Designing an antibody Fv against a cyanobacterial aminotransferase-fold enzyme

The target is an aminotransferase class I/II-fold pyridoxal phosphate-dependent enzyme from Cyanophyceae, possibly one domain of it: MSVYQNRRNIIVEGLQSLGWPIEPPKAILYIWVPVPKGYTSTEFVTLLLEKCGPIVPPGNGSGAAGESFFRIALTVADERMHEAIQRIRDAEIRYEA

The starting Fv, numbered sequentially along each chain, is: VH: QVKLVQSGAEVKKPGASVKVSCKASGYTFDYYIIAWVRQAPGQGLEWIGEIFVAAGAPNYAQKFQGRATMTADTSTSTVYMELSSLRSEDTAVYYCARLPYSDSDTEVWGQGTTVTVSS VL: DIQMTQSPSSLSASVGDRVTITCQASQDIDDMLNWYQQKPGKAPKLLIYYADNLESGVPSRFSGSGSGTDYTFTISSLQPEDIATYYCQQHDLDSATFGGGTKVEIK

Structure prediction before any mutation:
């Protein structure tokens, strides 16, 4: 399994375990992840930086349907990806539509 | 089936703008990235940029920053690429492509749109 | 921006030959490299993604390898239908870059 497939799987499986309805991307080095209900994309990215540090770099936007998204880059080492997921879990952050 | 259908050929004068459309069908439009690639006659492929449709969030190659504008209209399942201040060097076939969302997807390309810039 | 140097720019080979095309990136791209085939008058077709993953429906004679800055595309036994131009592409967070292309012809 390539370095990026492993990193992808760590973050995608971690976010899925927290309720996110996402699938692993095929040929792309980042994923667009929907922001949980009750947050703007800016608010949620700020929360993630506070809880997880800069290991989940920002990237966000909102579409015409009103759904907000943030971006996770797949360029971070495996142990930092595991740590990011654990910090999100410990902060009791979950995806709710 | 998944299809991307592009608008027809355009002939423009230097200094004008062109807006190429890319209409998607056969899949859930919002959650995909649409890339734009062009190819001048006898030349290689050139990436212009891409847009994540759901977020309305485009990225442009440095060369096209300030001249290219990508937008998406979810109500019509259509992505647009507008290129301003046209020059003869912008003569090319312009392609849109839907990038895969998951391991079960394939990359799908539009048929191409010929843009000719001449005086 | 990352620069992609693809070589050779063209080649001729016989049916059944092993064909090798290379791409070198200006910096480590961590396997973020795709390979495309383009036949005259057609849109490009993705063959290989993430350096070595074969796209669905692509014949097994096509393969990719490499890491870091150096990547290789191989056709193990060239067929007449493989006449095309091949491009590598690096695609990162905010941009993508194609190599210059390699035109493959049959002798």
């Amino acid at each position: 399994m390539s370095v990026y497939q492993n990193r992808r799987n760590i973050i995608v499986e971690g976010l899925q375990s927290l309720g996110w309805p996402i699938e692993p991307p095929k040929a792309i080095l980042y994923i667009w992840v929907p922001v949980p209900k009750g947050y703007t994309s800016t608010e949620f990215v700020t929360l993630l930086l506070e809880k997880c540090g800069p290991i989940v770099p920002p990237g966000n936007g909102s579409g015409a349907a009103g759904e907000s998204f943030f971006r996770i880059a797949l360029t971070v080492a495996d142990e930092r990806m595991h740590e990011a997921i654990q910090r999100i879990r410990d902060a009791e952050i979950r995806y709710e539509a | 089936q998944v299809k991307l259908v592009q608008s027809g050929a355009e002939v423009k004068k230097p200094g004008a703008s062109v807006k190429v459309s890319c209409k998607a069908s056969g899949y859930t439009f919002d959650y995909y990235i649409i890339a734009w690639v062009r190819q001048a006659p006898g030349q290689g492929l050139e990436w212009i940029g891409e847009i994540f449709v759901a977020a309305g969030a485009p990225n442009y190659a440095q060369k096209f920053q300030g001249r290219a504008t990508m937008t998406a209209d979810t109500s019509t399942s259509t992505v647009y690429m507008e290129l301003s201040s046209l020059r003869s060097e912008d003569t090319a076939v312009y392609y849109c492509a839907r990038l895969p969302y998951s391991d079960s997807d394939t990359e799908v390309w539009g048929q191409g749109t010929t843009v000719t810039v001449s005086s | 921006d990352i620069q992609m140097t693809q070589s050779p720019s063209s080649l001729s080979a016989s049916v059944g030959d092993r064909v090798t095309i290379t791409c070198q990136a200006s910096q480590d791209i961590d396997d973020m490299l795709n390979w495309y085939q383009q036949k005259p008058g057609k849109a490009p077709k993705l063959l290989i993604y993430y350096a070595d993953n074969l796209e669905s429906g692509v014949p097994s004679r096509f393969s990719g390898s490499g890491s870091g800055t150096d990547y290789t595309f191989t056709i193990s036994s060239l067929q007449p239908e493989d006449i095309a131009t091949y491009y590598c592409q690096q695609h990162d967070l905010d941009s993508a870059t194609f190599g210059g292309g390699t035109k493959v012809e049959i002798k």

Every statement about binding is inferred from predicted structures, and nothing has been measured.

The first step is VH Ala55Tyr/Ser102Thr, which computationally binds far less favorably than the parent sequence, here the starting Fv. VH Ala55 in CDR-H2 lies against target Trp32, Gly61 and Phe69, and VH Ser102 in CDR-H3 hydrogen-bonds to target Glu23. The variant has no reliable pose. Tyrosine may overfill alanine's space, but either change could be responsible.

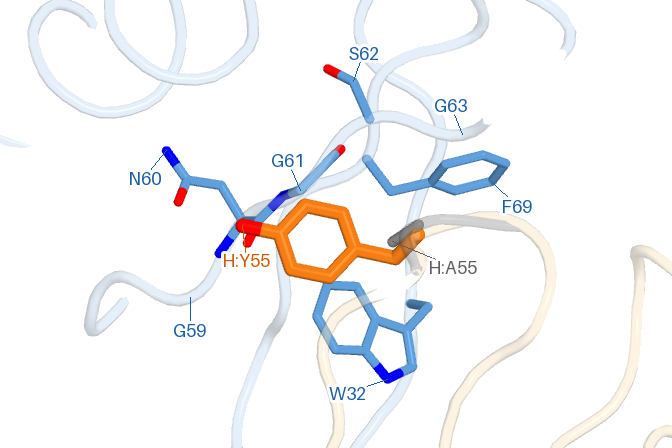
VH Ala55Tyr laid onto the parent pose near target Trp32, Gly61 and Phe69, with the old side chain gray, the new one orange and target residues blue. These views use one predicted model apiece and draw its polar contacts as dashes; the text counts only contacts that most of the models share.

Against the parent sequence, VH Asp105Glu/VL Leu93Ser ties on predicted affinity and is not kept. Both positions retain their backbone hydrogen bonds, to target Lys26 and Arg71 respectively. The serine in CDR-L3 still touches target Tyr30 but no longer Ala73. Backbone bonds can survive a side-chain swap, which may explain the tolerance.

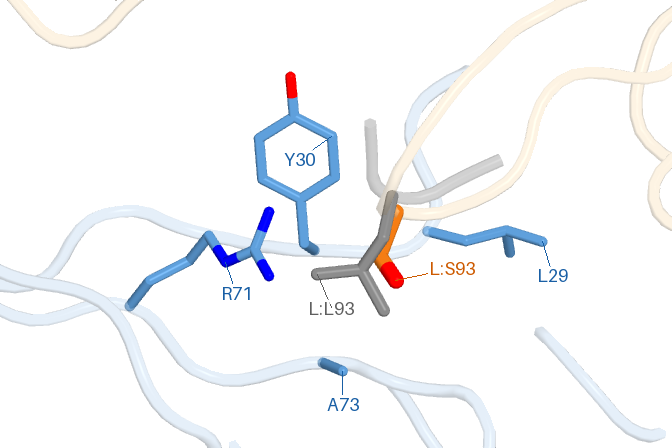
VL Leu93Ser beside target Leu29, Tyr30, Arg71 and Ala73.

VH Ala54Tyr/VL Asp94Glu is predicted to bind much more weakly than the parent sequence. VH Ala54 packs against target Phe69 and shares a backbone hydrogen bond with Gly63, while VL Asp94 pairs with target Arg71. The variant cannot be placed with confidence. Glutamate preserves the charge, so the bulky tyrosine is the likelier, though unproven, culprit.

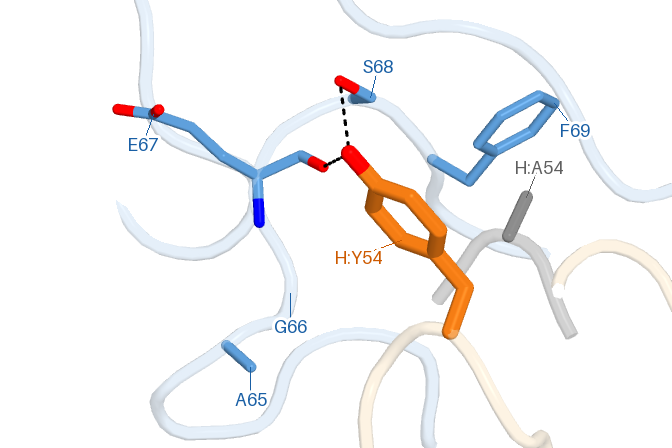
VH Ala54Tyr near target Glu67 and Phe69.

In terms of modelled binding, VH Ala55Pro/VL Tyr50Asn/Asp92Trp is a setback. Proline removes a backbone NH where VH Ala55 bonds to target Ser62, asparagine removes a ring resting on target Tyr4 and Leu29, and tryptophan adds bulk where VL Asp92 only grazes the target. With the pose uncertain, these explanations remain open.

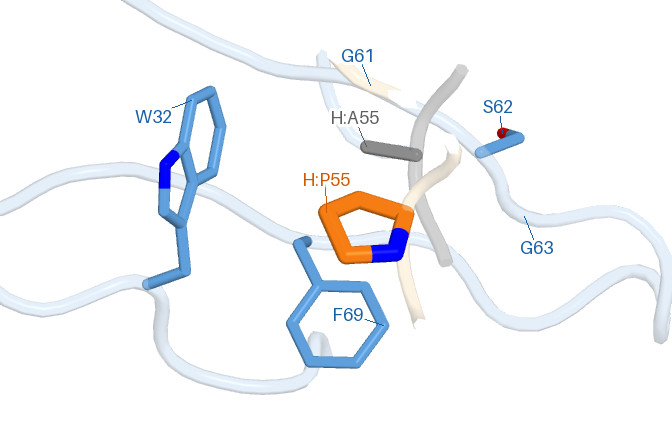
VH Ala55Pro near target Trp32, Ser62 and Phe69.

With VH Leu99Pro/VL Asp30Phe/Tyr49Asp, computed binding deteriorates sharply. In the parent sequence, VH Leu99 contacts target Ile28, VL Asp30 forms a salt bridge with target Arg7, and the framework residue VL Tyr49 covers target Lys26 and Ala27. All three change character at once, and no dependable pose emerges.

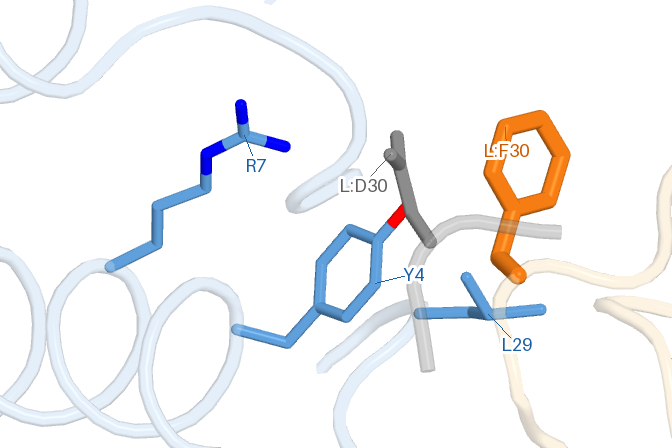
VL Asp30Phe near target Tyr4, Arg7 and Leu29.

Computationally, VH Tyr101Ile/Ser102Gly binds more favorably, and it becomes the parent sequence. Isoleucine keeps the packing against target Glu23. Glycine gives up serine's hydrogen bond to that residue but makes a backbone-to-backbone bond with target Pro24. Its flexibility may help CDR-H3 fit this target loop, although neither change is tested alone.

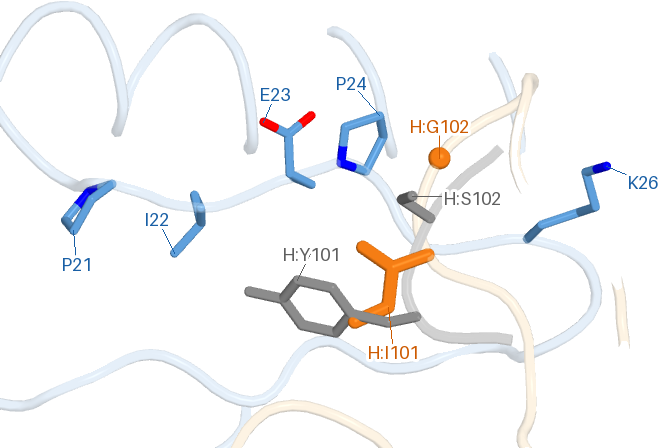
VH Tyr101Ile/Ser102Gly along target Glu23, Pro24 and Lys26.

Against this parent sequence, VH Tyr31Lys wins on predicted affinity and is carried forward. The CDR-H1 tyrosine hydrogen-bonds to target Glu67 and packs against Phe69, whereas lysine has no stable partner. Elsewhere, VL His91 gains a backbone bond to target Leu29 and VL Asp94 loses its salt bridge. The contacts do not readily explain the gain.

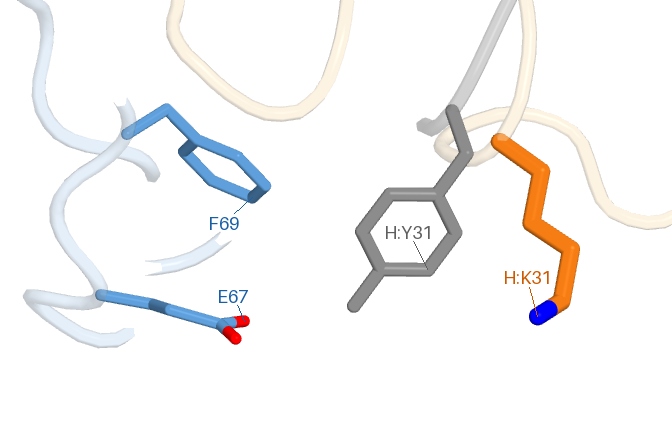
VH Tyr31Lys near target Glu67 and Phe69.

VH Asn59Ala/Pro100Asp/VL Asn53His is predicted to be far weaker than the parent sequence. The aspartate adds a salt bridge to target Lys26, the histidine hydrogen-bonds to target Gln5, and the alanine loses only a glancing contact. However, VH Ile101 and Gly102 release target Glu23 and Pro24, suggesting that proline helps shape CDR-H3.

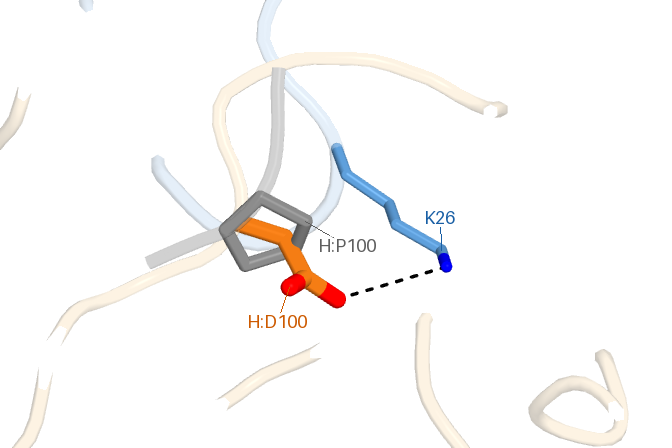
VH Pro100Asp beside target Lys26.

For modelled binding, VH Pro100Glu/VL His91Phe/Leu93Ile is a large loss. Glutamate also pairs with target Lys26, but VL Phe91 lacks histidine's backbone bond to target Leu29, and VL Ile93 lacks leucine's bond to target Arg71. Twice, then, a new salt bridge at VH 100 fails to offset whatever the accompanying losses cost.

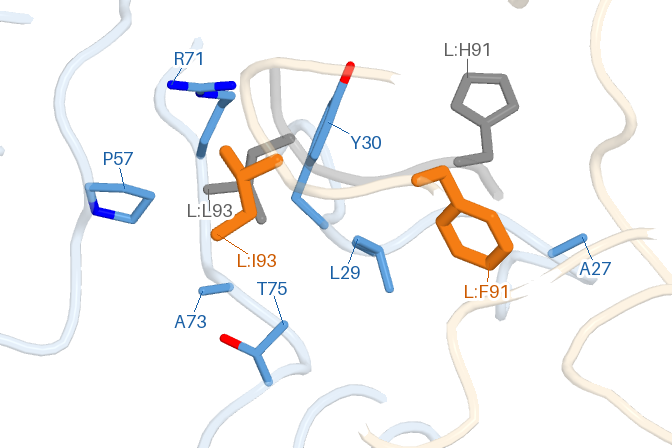
VL His91Phe/Leu93Ile near target Leu29, Tyr30 and Arg71.

With VH Gly102Tyr/VL Tyr49Val/Asp52Leu, computed binding falls steeply. The new tyrosine packs against target Glu23 but loses the backbone bond to Pro24, consistent with a preference for glycine. Valine scarcely reaches target Lys26 and Ala27, which VL Tyr49 covers. Neither residue at VL 52 makes a steady contact.

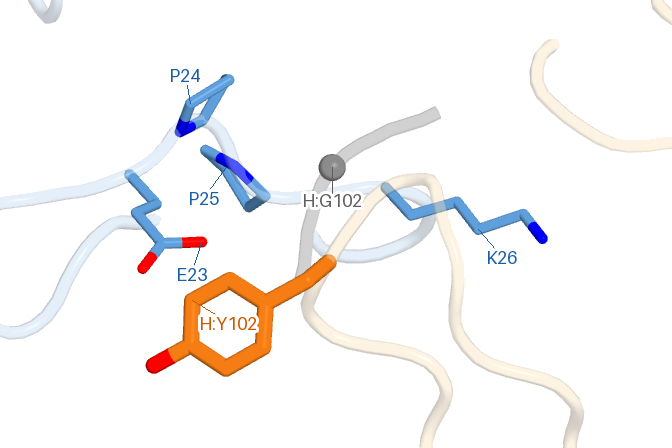
VH Gly102Tyr along target Glu23 to Lys26.

Computationally, VL Asp30Asn/Asp31Asn binds comparably to the parent sequence, which stays in place. In CDR-L1, VL 30 trades its salt bridge with target Arg7 for packing against Thr75, and VL 31 remains without a stable partner. That salt bridge therefore appears dispensable here.

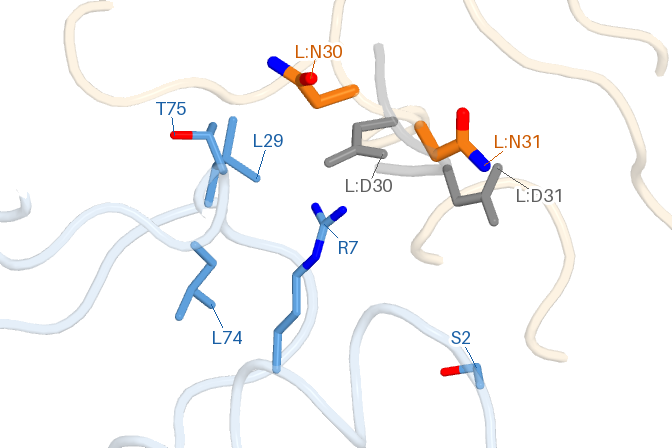
VL Asp30Asn/Asp31Asn near target Ser2, Arg7 and Thr75.

Against the parent sequence, VH Glu50Tyr/Ile101Asn/VL Asp30Glu wins on predicted affinity and replaces it. Where VH Glu50 hydrogen-bonds to target Tyr30, tyrosine packs against that ring and hydrogen-bonds to Arg71. VH Asn101 still contacts target Glu23, and the longer VL Glu30 keeps the bridge to target Arg7. VL Asp31 and Tyr50 gain bonds to target Val3 and Ser2, though some contacts elsewhere lapse. The credit belongs to the combination.

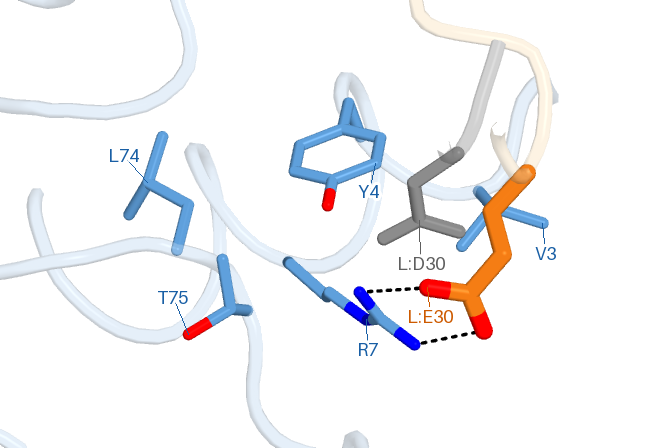
VL Asp30Glu near target Val3, Tyr4 and Arg7.

VH Ile33Val/VL Tyr49Pro/Asp52Tyr is predicted to be weaker than the new parent sequence. The shorter valine nearly loses touch with target Trp32. Proline retains contact with target Lys26 and Ala27, and the added tyrosine packs against target Ser2, but VL Tyr50 loses target Arg8. Thinner packing may be the cost.

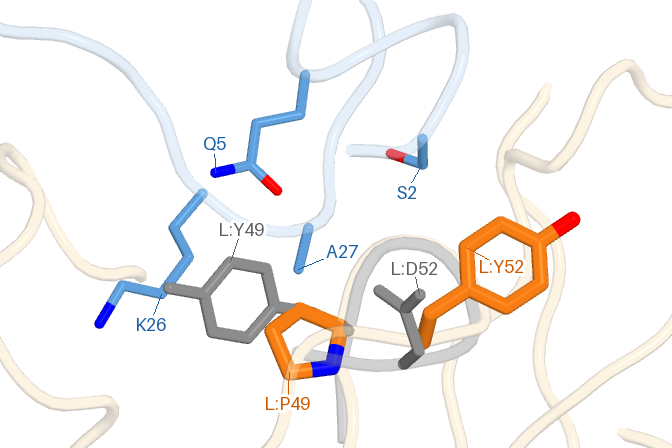
VL Tyr49Pro/Asp52Tyr near target Ser2, Lys26 and Ala27.

In modelled binding, VH Gly56Tyr/Asp103Glu/VL Leu93Asn is a move backward. Tyrosine adds contacts with target Gly63 and Ala64, and glutamate preserves the salt bridge to target Arg8. Asparagine keeps the backbone bond to target Arg71 but sheds leucine's packing on Leu29, Tyr30 and Ala73. The tolerated serine still touched Tyr30, so retaining some packing may matter.

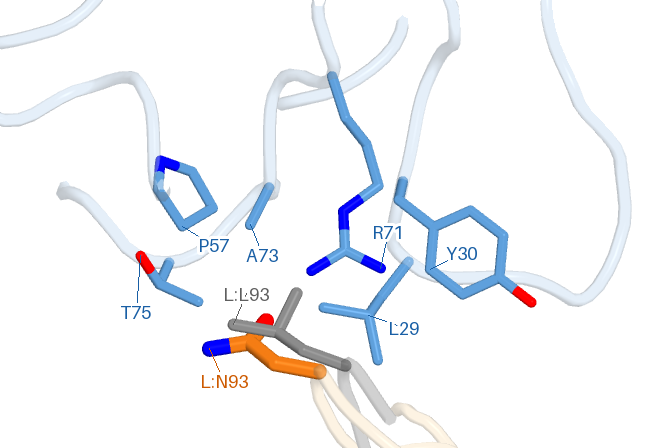
VL Leu93Asn near target Leu29, Tyr30, Arg71 and Ala73.

With VH Ala55Asn/Asp103Gly/VL Tyr49Ile, computed binding worsens greatly. These changes put a polar group beside target Phe69, remove the acid that pairs with target Arg8, and take the ring off target Lys26 and Ala27. The pose is too uncertain to apportion blame.

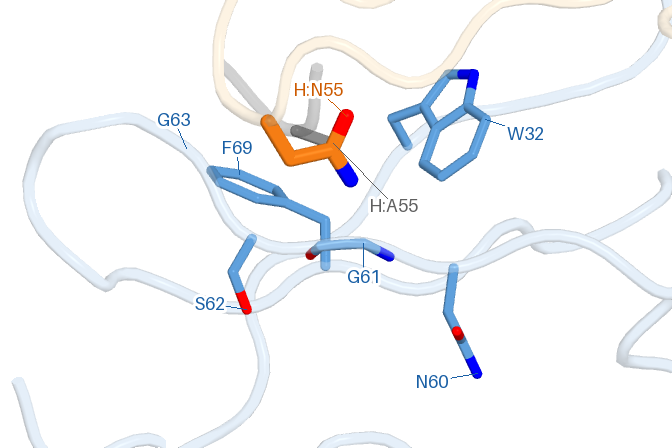
VH Ala55Asn laid onto the parent pose near target Trp32, Gly61 and Phe69.

Computationally, the reversion VH Lys31Tyr binds about as well as the parent sequence, so lysine stays. Tyrosine regains its hydrogen bond to target Glu67 and its packing on Phe69 without evident benefit. The earlier advantage of lysine may depend on the surrounding sequence.

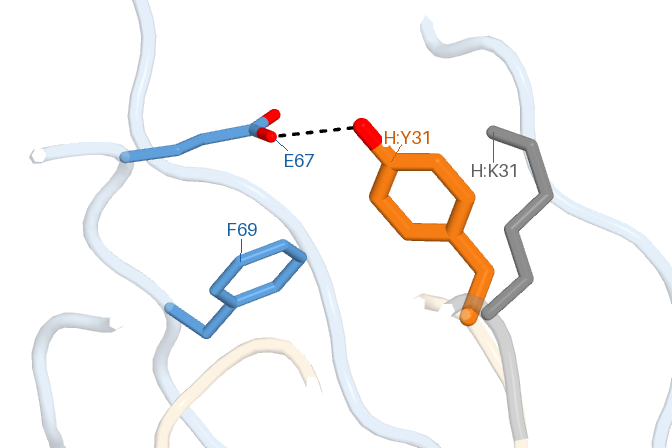
VH Lys31Tyr near target Glu67 and Phe69.

Against the parent sequence, VL Tyr50Arg loses heavily on predicted affinity. This CDR-L2 tyrosine packs against target Tyr4, Gln5, Arg8, Lys26, Ala27 and Ile28. Arginine hydrogen-bonds to target Gln5 and the Lys26 backbone, but covers less and brings positive charge close to Arg8. This single change is responsible, probably through both lost packing and repulsion.

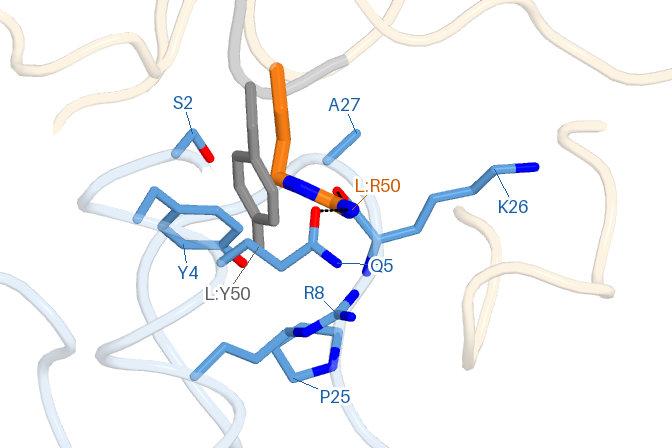
VL Tyr50Arg among target Tyr4, Gln5, Arg8 and Lys26.

The best design carries VH Tyr31Lys/Glu50Tyr/Tyr101Asn/Ser102Gly/VL Asp30Glu. Its interface is confidently modelled, and it is predicted to bind far better than the starting Fv. Its sequence is: VH: QVKLVQSGAEVKKPGASVKVSCKASGYTFDKYIIAWVRQAPGQGLEWIGYIFVAAGAPNYAQKFQGRATMTADTSTSTVYMELSSLRSEDTAVYYCARLPNGDSDTEVWGQGTTVTVSS VL: DIQMTQSPSSLSASVGDRVTITCQASQDIEDMLNWYQQKPGKAPKLLIYYADNLESGVPSRFSGSGSGTDYTFTISSLQPEDIATYYCQQHDLDSATFGGGTKVEIK

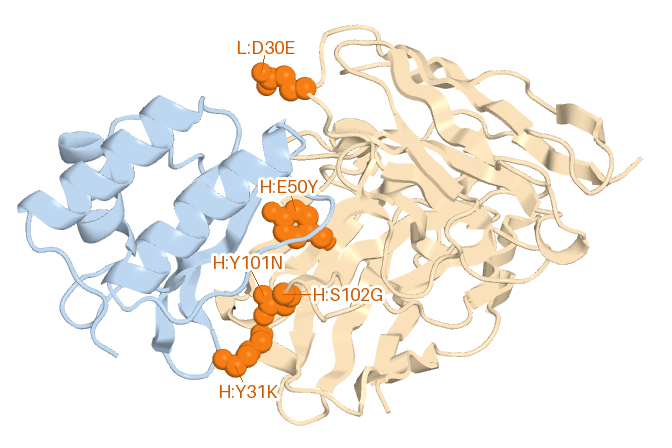
The final complex, with the target pale blue, the binder pale orange and side chains that differ from the start as orange spheres.

For this target, the predictions most clearly favor tyrosine at VL 50, between the target's first helix and its Lys26–Ile28 loop, and disfavor arginine there. Acids at VH 103 and VL 30, 55 and 94 complement target Arg8, Arg7, Lys26 and Arg71, although the Arg7 pairing seems optional. VH Ile33 and Phe52 cover target Trp32, while VH Tyr50 and VL Leu93 cover target Tyr30.

The remaining preferences are less certain because they come from combined changes. The predictions favor small alanines at VH 54 and 55 against target Phe69, proline at VH 100, glycine at VH 102 and tyrosine at VL 49. They argue against crowding these small residues, removing the VL 49 ring, or trading the CDR-H3 proline for an extra salt bridge.